The target is a DUF4878 domain-containing protein from an Acidobacteriota bacterium.

Target sequence: MLVMLALLAPAGDAAGPDLQSSTATESADQTAIRKVIGDYAKAIENKDLDLFKAVKPSLSADEERRARTAFASIQSQVVKITFLSIDVKEHQAVVKVTRRDTINGSIPGAFPQTFNMSKGRTGWVIDEIGR

Starting nanobody, numbered sequentially along the chain: QVQLVESGGGLVQAGGSLTLSCVASGRISSTYILGWFRQAPGKEREFVAAIVYIGGSTNYADSVKGRFTISRDDAKNTVYLQMNSLKPEETAVYYCAAFEYIFDDDDDDEDEYWGQGTQVTVSS

All structures here are computed, and every effect on binding is a model's judgment of the interface rather than a measurement.

Q: What does T31S + I54R + Y101D, one replacement in each of the binder's CDR loops, do?

A: It is predicted to diminish binding sharply. Binder Tyr101 lay against target Asp101, Ile103, Pro108 and Phe111, and aspartate gives up that packing. Arg54 only grazes target Pro108, and Ser31 makes no lasting contact. Losing the ring is a plausible cause, though not an isolated one. The starting design remains the running best.

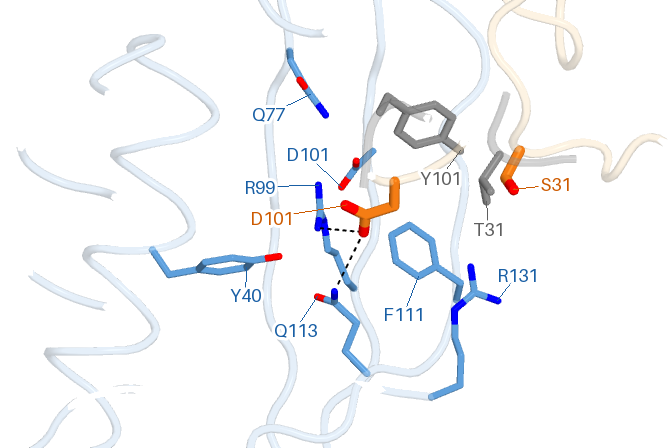
Y101D and T31S near target Arg99, Asp101, Phe111 and Arg131, with old side chains gray, new ones orange and target residues blue. Here and below, any dashes link polar atoms that lie close in one sampled model; the text follows the consensus of the predictions, so the two can differ.

Q: What about E100D + D106E + E110D, all in CDR3?

A: This step is computed to be favorable and becomes the running best. Each replacement keeps its charge but changes its reach. The longer Glu106 meets target Glu128, despite their like charges, and forms a backbone hydrogen bond with target Ile129. Asp100 and Asp110 remain peripheral. Elsewhere, binder Glu112 gains a hydrogen bond to target Thr69, while binder Asp104 loses its salt bridge to Arg131. No single replacement can take the credit.

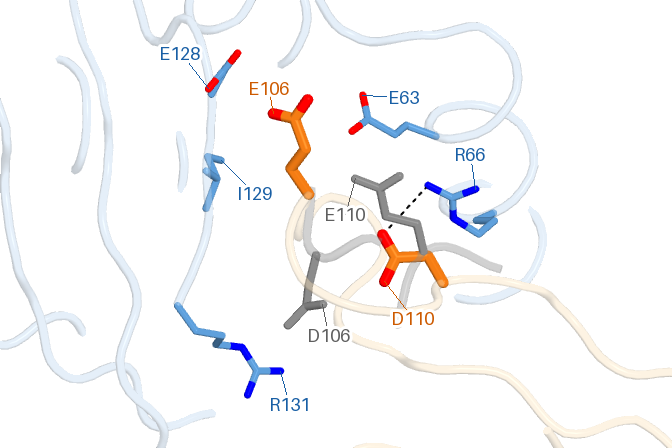
D106E and E110D with target Arg66, Glu128 and Ile129.

Q: How does F103R + E112Y in CDR3 fare?

A: The nanobody is much less likely to bind, by the model. Binder Phe103 nestled among target Phe52, Arg66, Ala67 and Phe71, a largely nonpolar site that charged arginine leaves. Tyr112 still touches target Arg66 and Thr69 but cannot keep glutamate's salt bridge to Arg65.

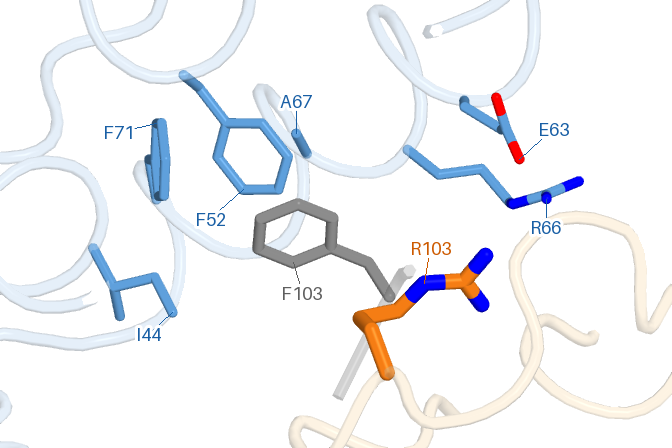
F103R with target Phe52, Arg66, Ala67 and Phe71.

Q: What happens with I54G in CDR2 and F99L + D105P in CDR3?

A: The step is predicted to be very harmful. Gly54 has no side chain to offer target Pro108. Binder Phe99 spanned Thr69, Ala70 and Ser73 on a target helix, whereas leucine reaches only Thr69. Pro105 finds new neighbors, including target Lys56 and Leu59, but loses aspartate's salt bridge to Arg131.

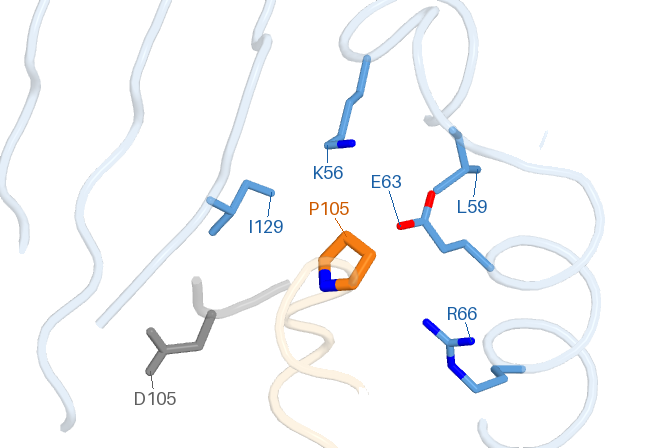
D105P with target Lys56, Leu59 and Glu63, the old binder laid onto the new pose.

Q: And A50S + F103N, in CDR2 and CDR3?

A: The pair is computed to be unfavorable. Ser50 adds a hydrogen bond to the backbone of target Ser73. Asn103 touches target Ile44 and Phe52 but loses Ala67 and Phe71, so a small polar group probably fills this site less well than a ring.

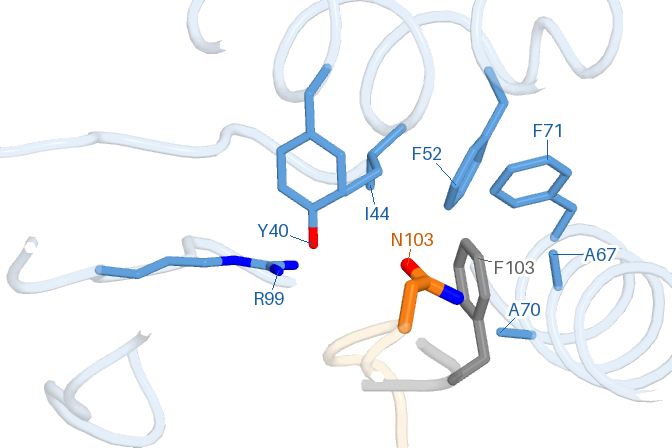
F103N with target Ile44, Phe52, Ala67 and Phe71.

Q: What comes of D104E + E106Y in CDR3?

A: Binding is predicted to diminish. Binder Asp104 hydrogen-bonded to target Tyr40 and touched Phe52 and Ile129, and the longer glutamate trades these for a salt bridge to Arg131. Tyr106 rests against target Ile129 and Gly130 without the earlier backbone hydrogen bond. Binder Phe103 also slips away from target Phe71.

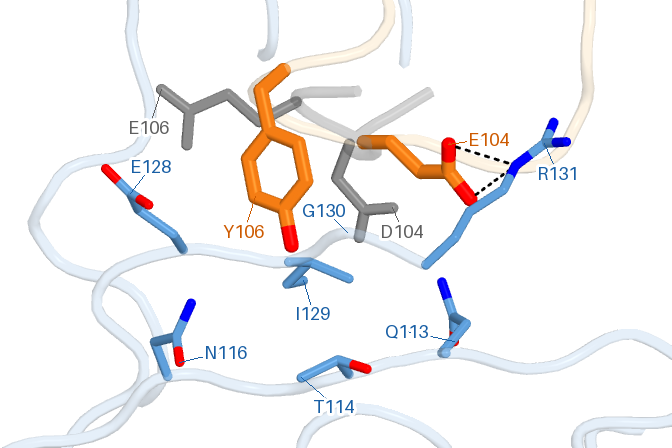
D104E and E106Y with target Glu128, Ile129, Gly130 and Arg131.

Q: How does the model judge S30R + T31S in CDR1, with G55S in CDR2?

A: It predicts that they are harmful. Serine lacks the methyl group of Thr31, and the contact with target Phe111 disappears. Arg30 and Ser55 only skim the target, like their predecessors. Binder Ser57 loses its hydrogen bond to target Ser106, and new salt bridges to Arg131 apparently do not compensate.

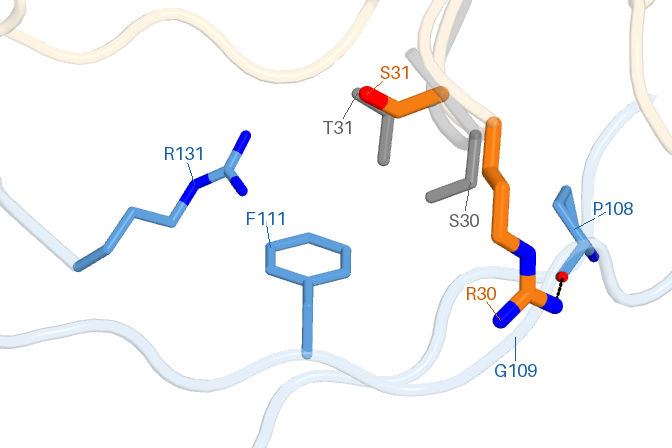
T31S and S30R with target Pro108, Gly109 and Phe111.

Q: What is the effect of Y101F + E112F in CDR3?

A: By the model, binding becomes far less likely. Without tyrosine's hydroxyl, the ring at binder position 101 keeps target Ile103 but exchanges Asp101 and Pro108 for Ile74. Phe112 can make neither the salt bridge to target Arg65 nor the hydrogen bond to Thr69. Either lost polar group could matter.

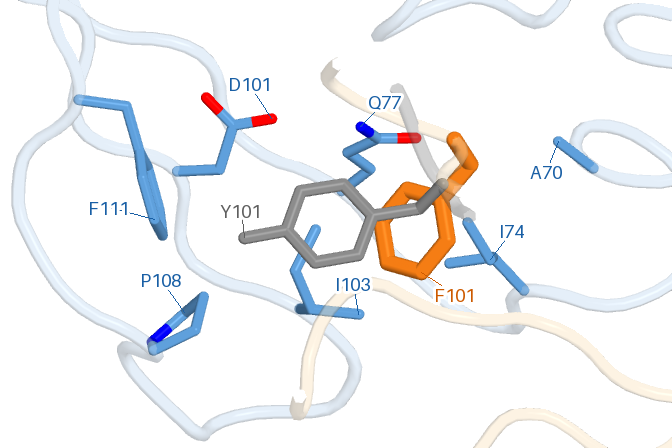
Y101F with target Ile74, Asp101, Ile103 and Pro108.

Q: What does I54W + I102Y + D110W do across CDR2 and CDR3?

A: It is computed to be strongly unfavorable. The larger rings find no new surface to cover. Trp54 meets target Pro108 and Tyr102 meets Phe111, as the isoleucines did, while Trp110 has no stable partner. Tyr102 gains backbone hydrogen bonds, but binder Ser57 and Glu112 lose theirs to target Ser106 and Thr69, perhaps because the loops shift around the bulk.

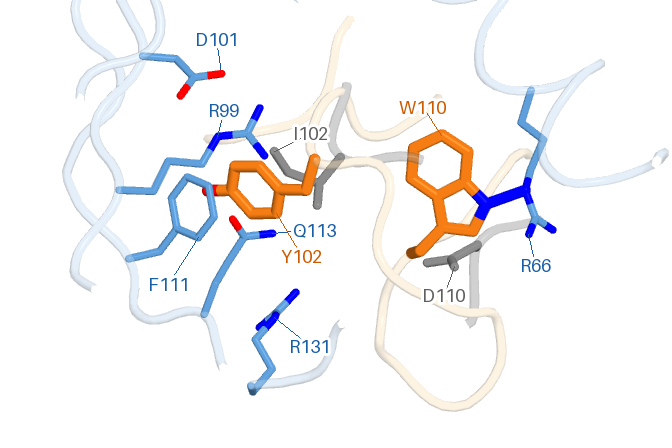
I102Y and D110W with target Arg66, Arg99 and Phe111.

Q: And the adjacent CDR3 replacements Y101N + I102L?

A: They are predicted to diminish binding greatly. Asn101 only brushes the target surface that tyrosine covered, including Asp101 and Ile103. Leu102 keeps the contact with target Phe111 and adds a backbone hydrogen bond to Arg99, making the missing ring the likelier cause.

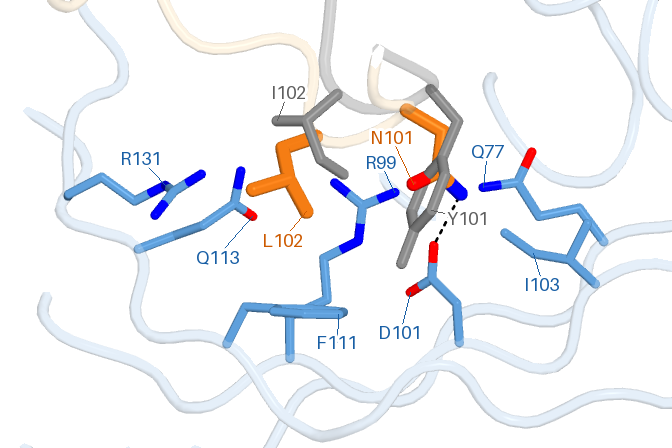
Y101N and I102L with target Arg99, Asp101, Ile103 and Phe111.

Q: How does F99K + I102L + D104M in CDR3 turn out?

A: The model predicts it to be very harmful. Like leucine earlier, Lys99 touches only Thr69 on the target helix. Met104 gives up target Tyr40, Phe52 and Ile129 to lie beside Arg131. Leu102 makes backbone hydrogen bonds to target Tyr40, Arg99 and Gln113, which seem unable to offset those losses.

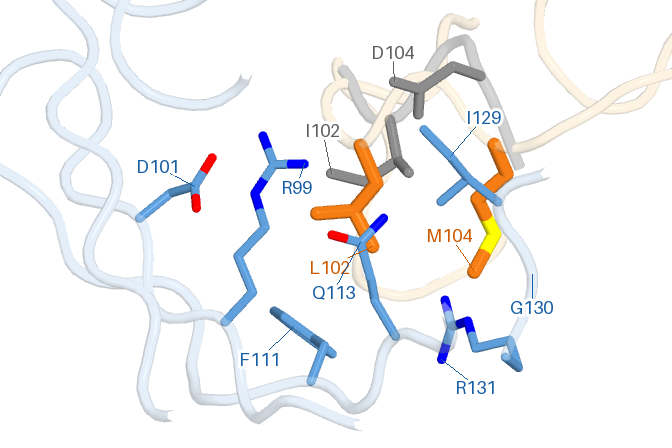
I102L and D104M with target Arg99, Phe111, Gln113 and Arg131.

Q: What about G55D in CDR2, with I102L + E106D in CDR3?

A: This design is less likely to bind, by the model. Leu102 makes the same contacts as in the previous step, while the shorter Asp106 loses target Glu128 and Ile129. Asp55 settles against target Ser106, and nearby binder Ser57 loses its hydrogen bonds to Ser106 and Ile103, possibly through crowding.

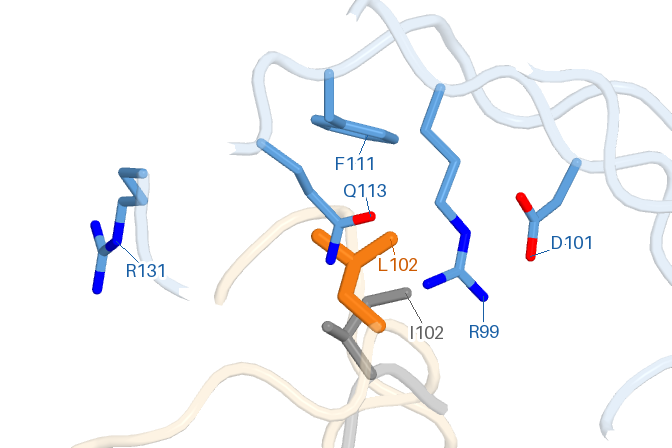
I102L with target Arg99, Phe111 and Gln113.

Q: What follows from I54S in CDR2 and F103N + D107N in CDR3?

A: The combination is computed to be highly unfavorable. Ser54 loses touch with target Pro108. Asn103 hydrogen-bonds to the backbone of target Glu63 but again leaves Ala67 and Phe71 uncovered. Binder position 107 has no lasting contact before or after.

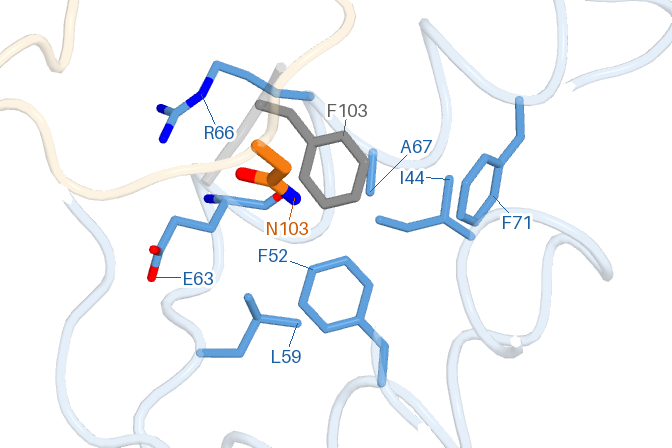
F103N with target Phe52, Glu63, Ala67 and Phe71.

Q: How about T31N + D107P, in CDR1 and CDR3?

A: The pair is predicted to be harmful. Asn31 loses target Phe111, as serine did. Pro107 stays clear of the target but may reshape CDR3 by stiffening its backbone: binder Asp104 and Glu106 engage target Arg131, while binder Glu112 lets go of Thr69.

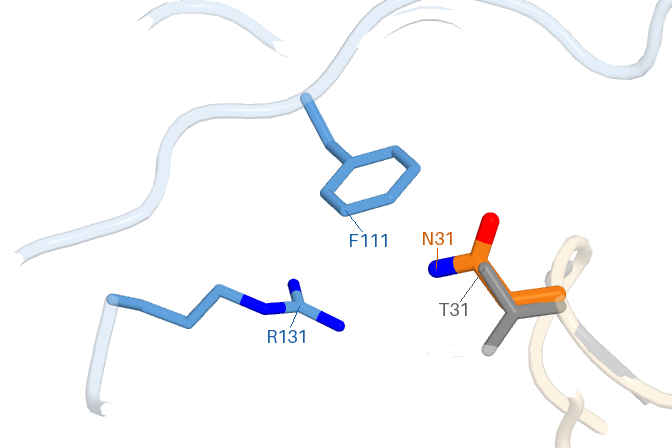
T31N with target Phe111 and Arg131.

Q: What does I54N + F99Y, in CDR2 and CDR3, do?

A: It is predicted to boost binding and becomes the running best. Asn54 stays against target Pro108 and adds a hydrogen bond to its backbone. Tyr99 keeps the ring's coverage of target Thr69, Ala70 and Ser73 and gains a hydrogen bond to Ser73. Binder Glu106 also no longer sits near the like-charged target Glu128. Both replacements add a polar bond while preserving packing, though their shares cannot be separated.

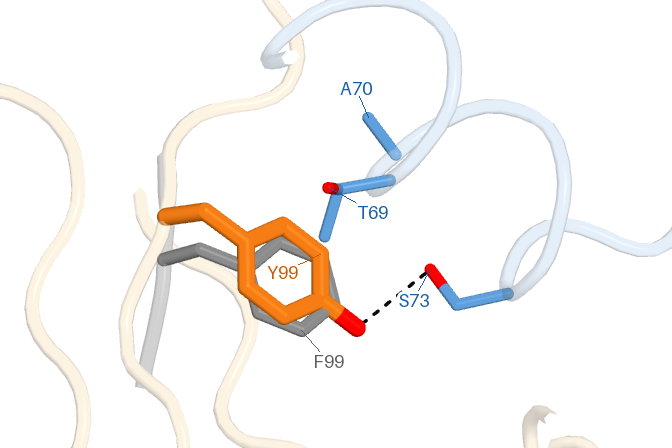
F99Y with target Thr69, Ala70 and Ser73.

That design is the overall best. It carries E100D + D106E + E110D and I54N + F99Y, and its modelled interface is confident.

Final sequence: QVQLVESGGGLVQAGGSLTLSCVASGRISSTYILGWFRQAPGKEREFVAAIVYNGGSTNYADSVKGRFTISRDDAKNTVYLQMNSLKPEETAVYYCAAYDYIFDDEDDDDDEYWGQGTQVTVSS

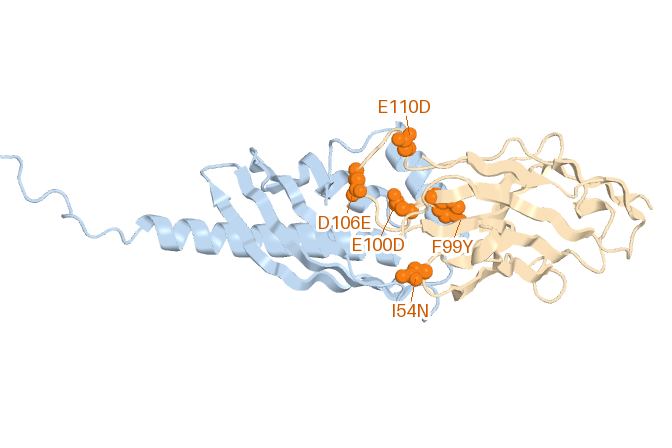
The whole final complex, with the target pale blue, the binder pale orange and side chains that differ from the start as orange spheres.

What does this target want from a binder? The predictions favor aromatic side chains at the heart of CDR3: Tyr99 along the target helix at Thr69, Ala70 and Ser73; Tyr101 over target Asp101, Ile103 and Pro108; and Phe103 among target Ile44, Phe52, Ala67 and Phe71. Binder Thr31 and Ile102 supply branched side chains against target Phe111.

Around that core, the predictions favor acids facing the target's basic residues. In the final model, binder Asp104 pairs with Arg131, Asp105 with Lys56, and Glu112 with Arg65. In CDR2 they favor modest polar groups, with Asn54 bonding to target Pro108 and Ser57 to Ile103 and Ser106.

They disfavor designs that remove the central rings, put aromatics in place of Glu112, add bulk that covers nothing new, or introduce proline into CDR3's acidic stretch. Because every step combined replacements, these preferences are inferences. The recurring pattern is that new hydrogen bonds and salt bridges do not appear to make up for lost packing.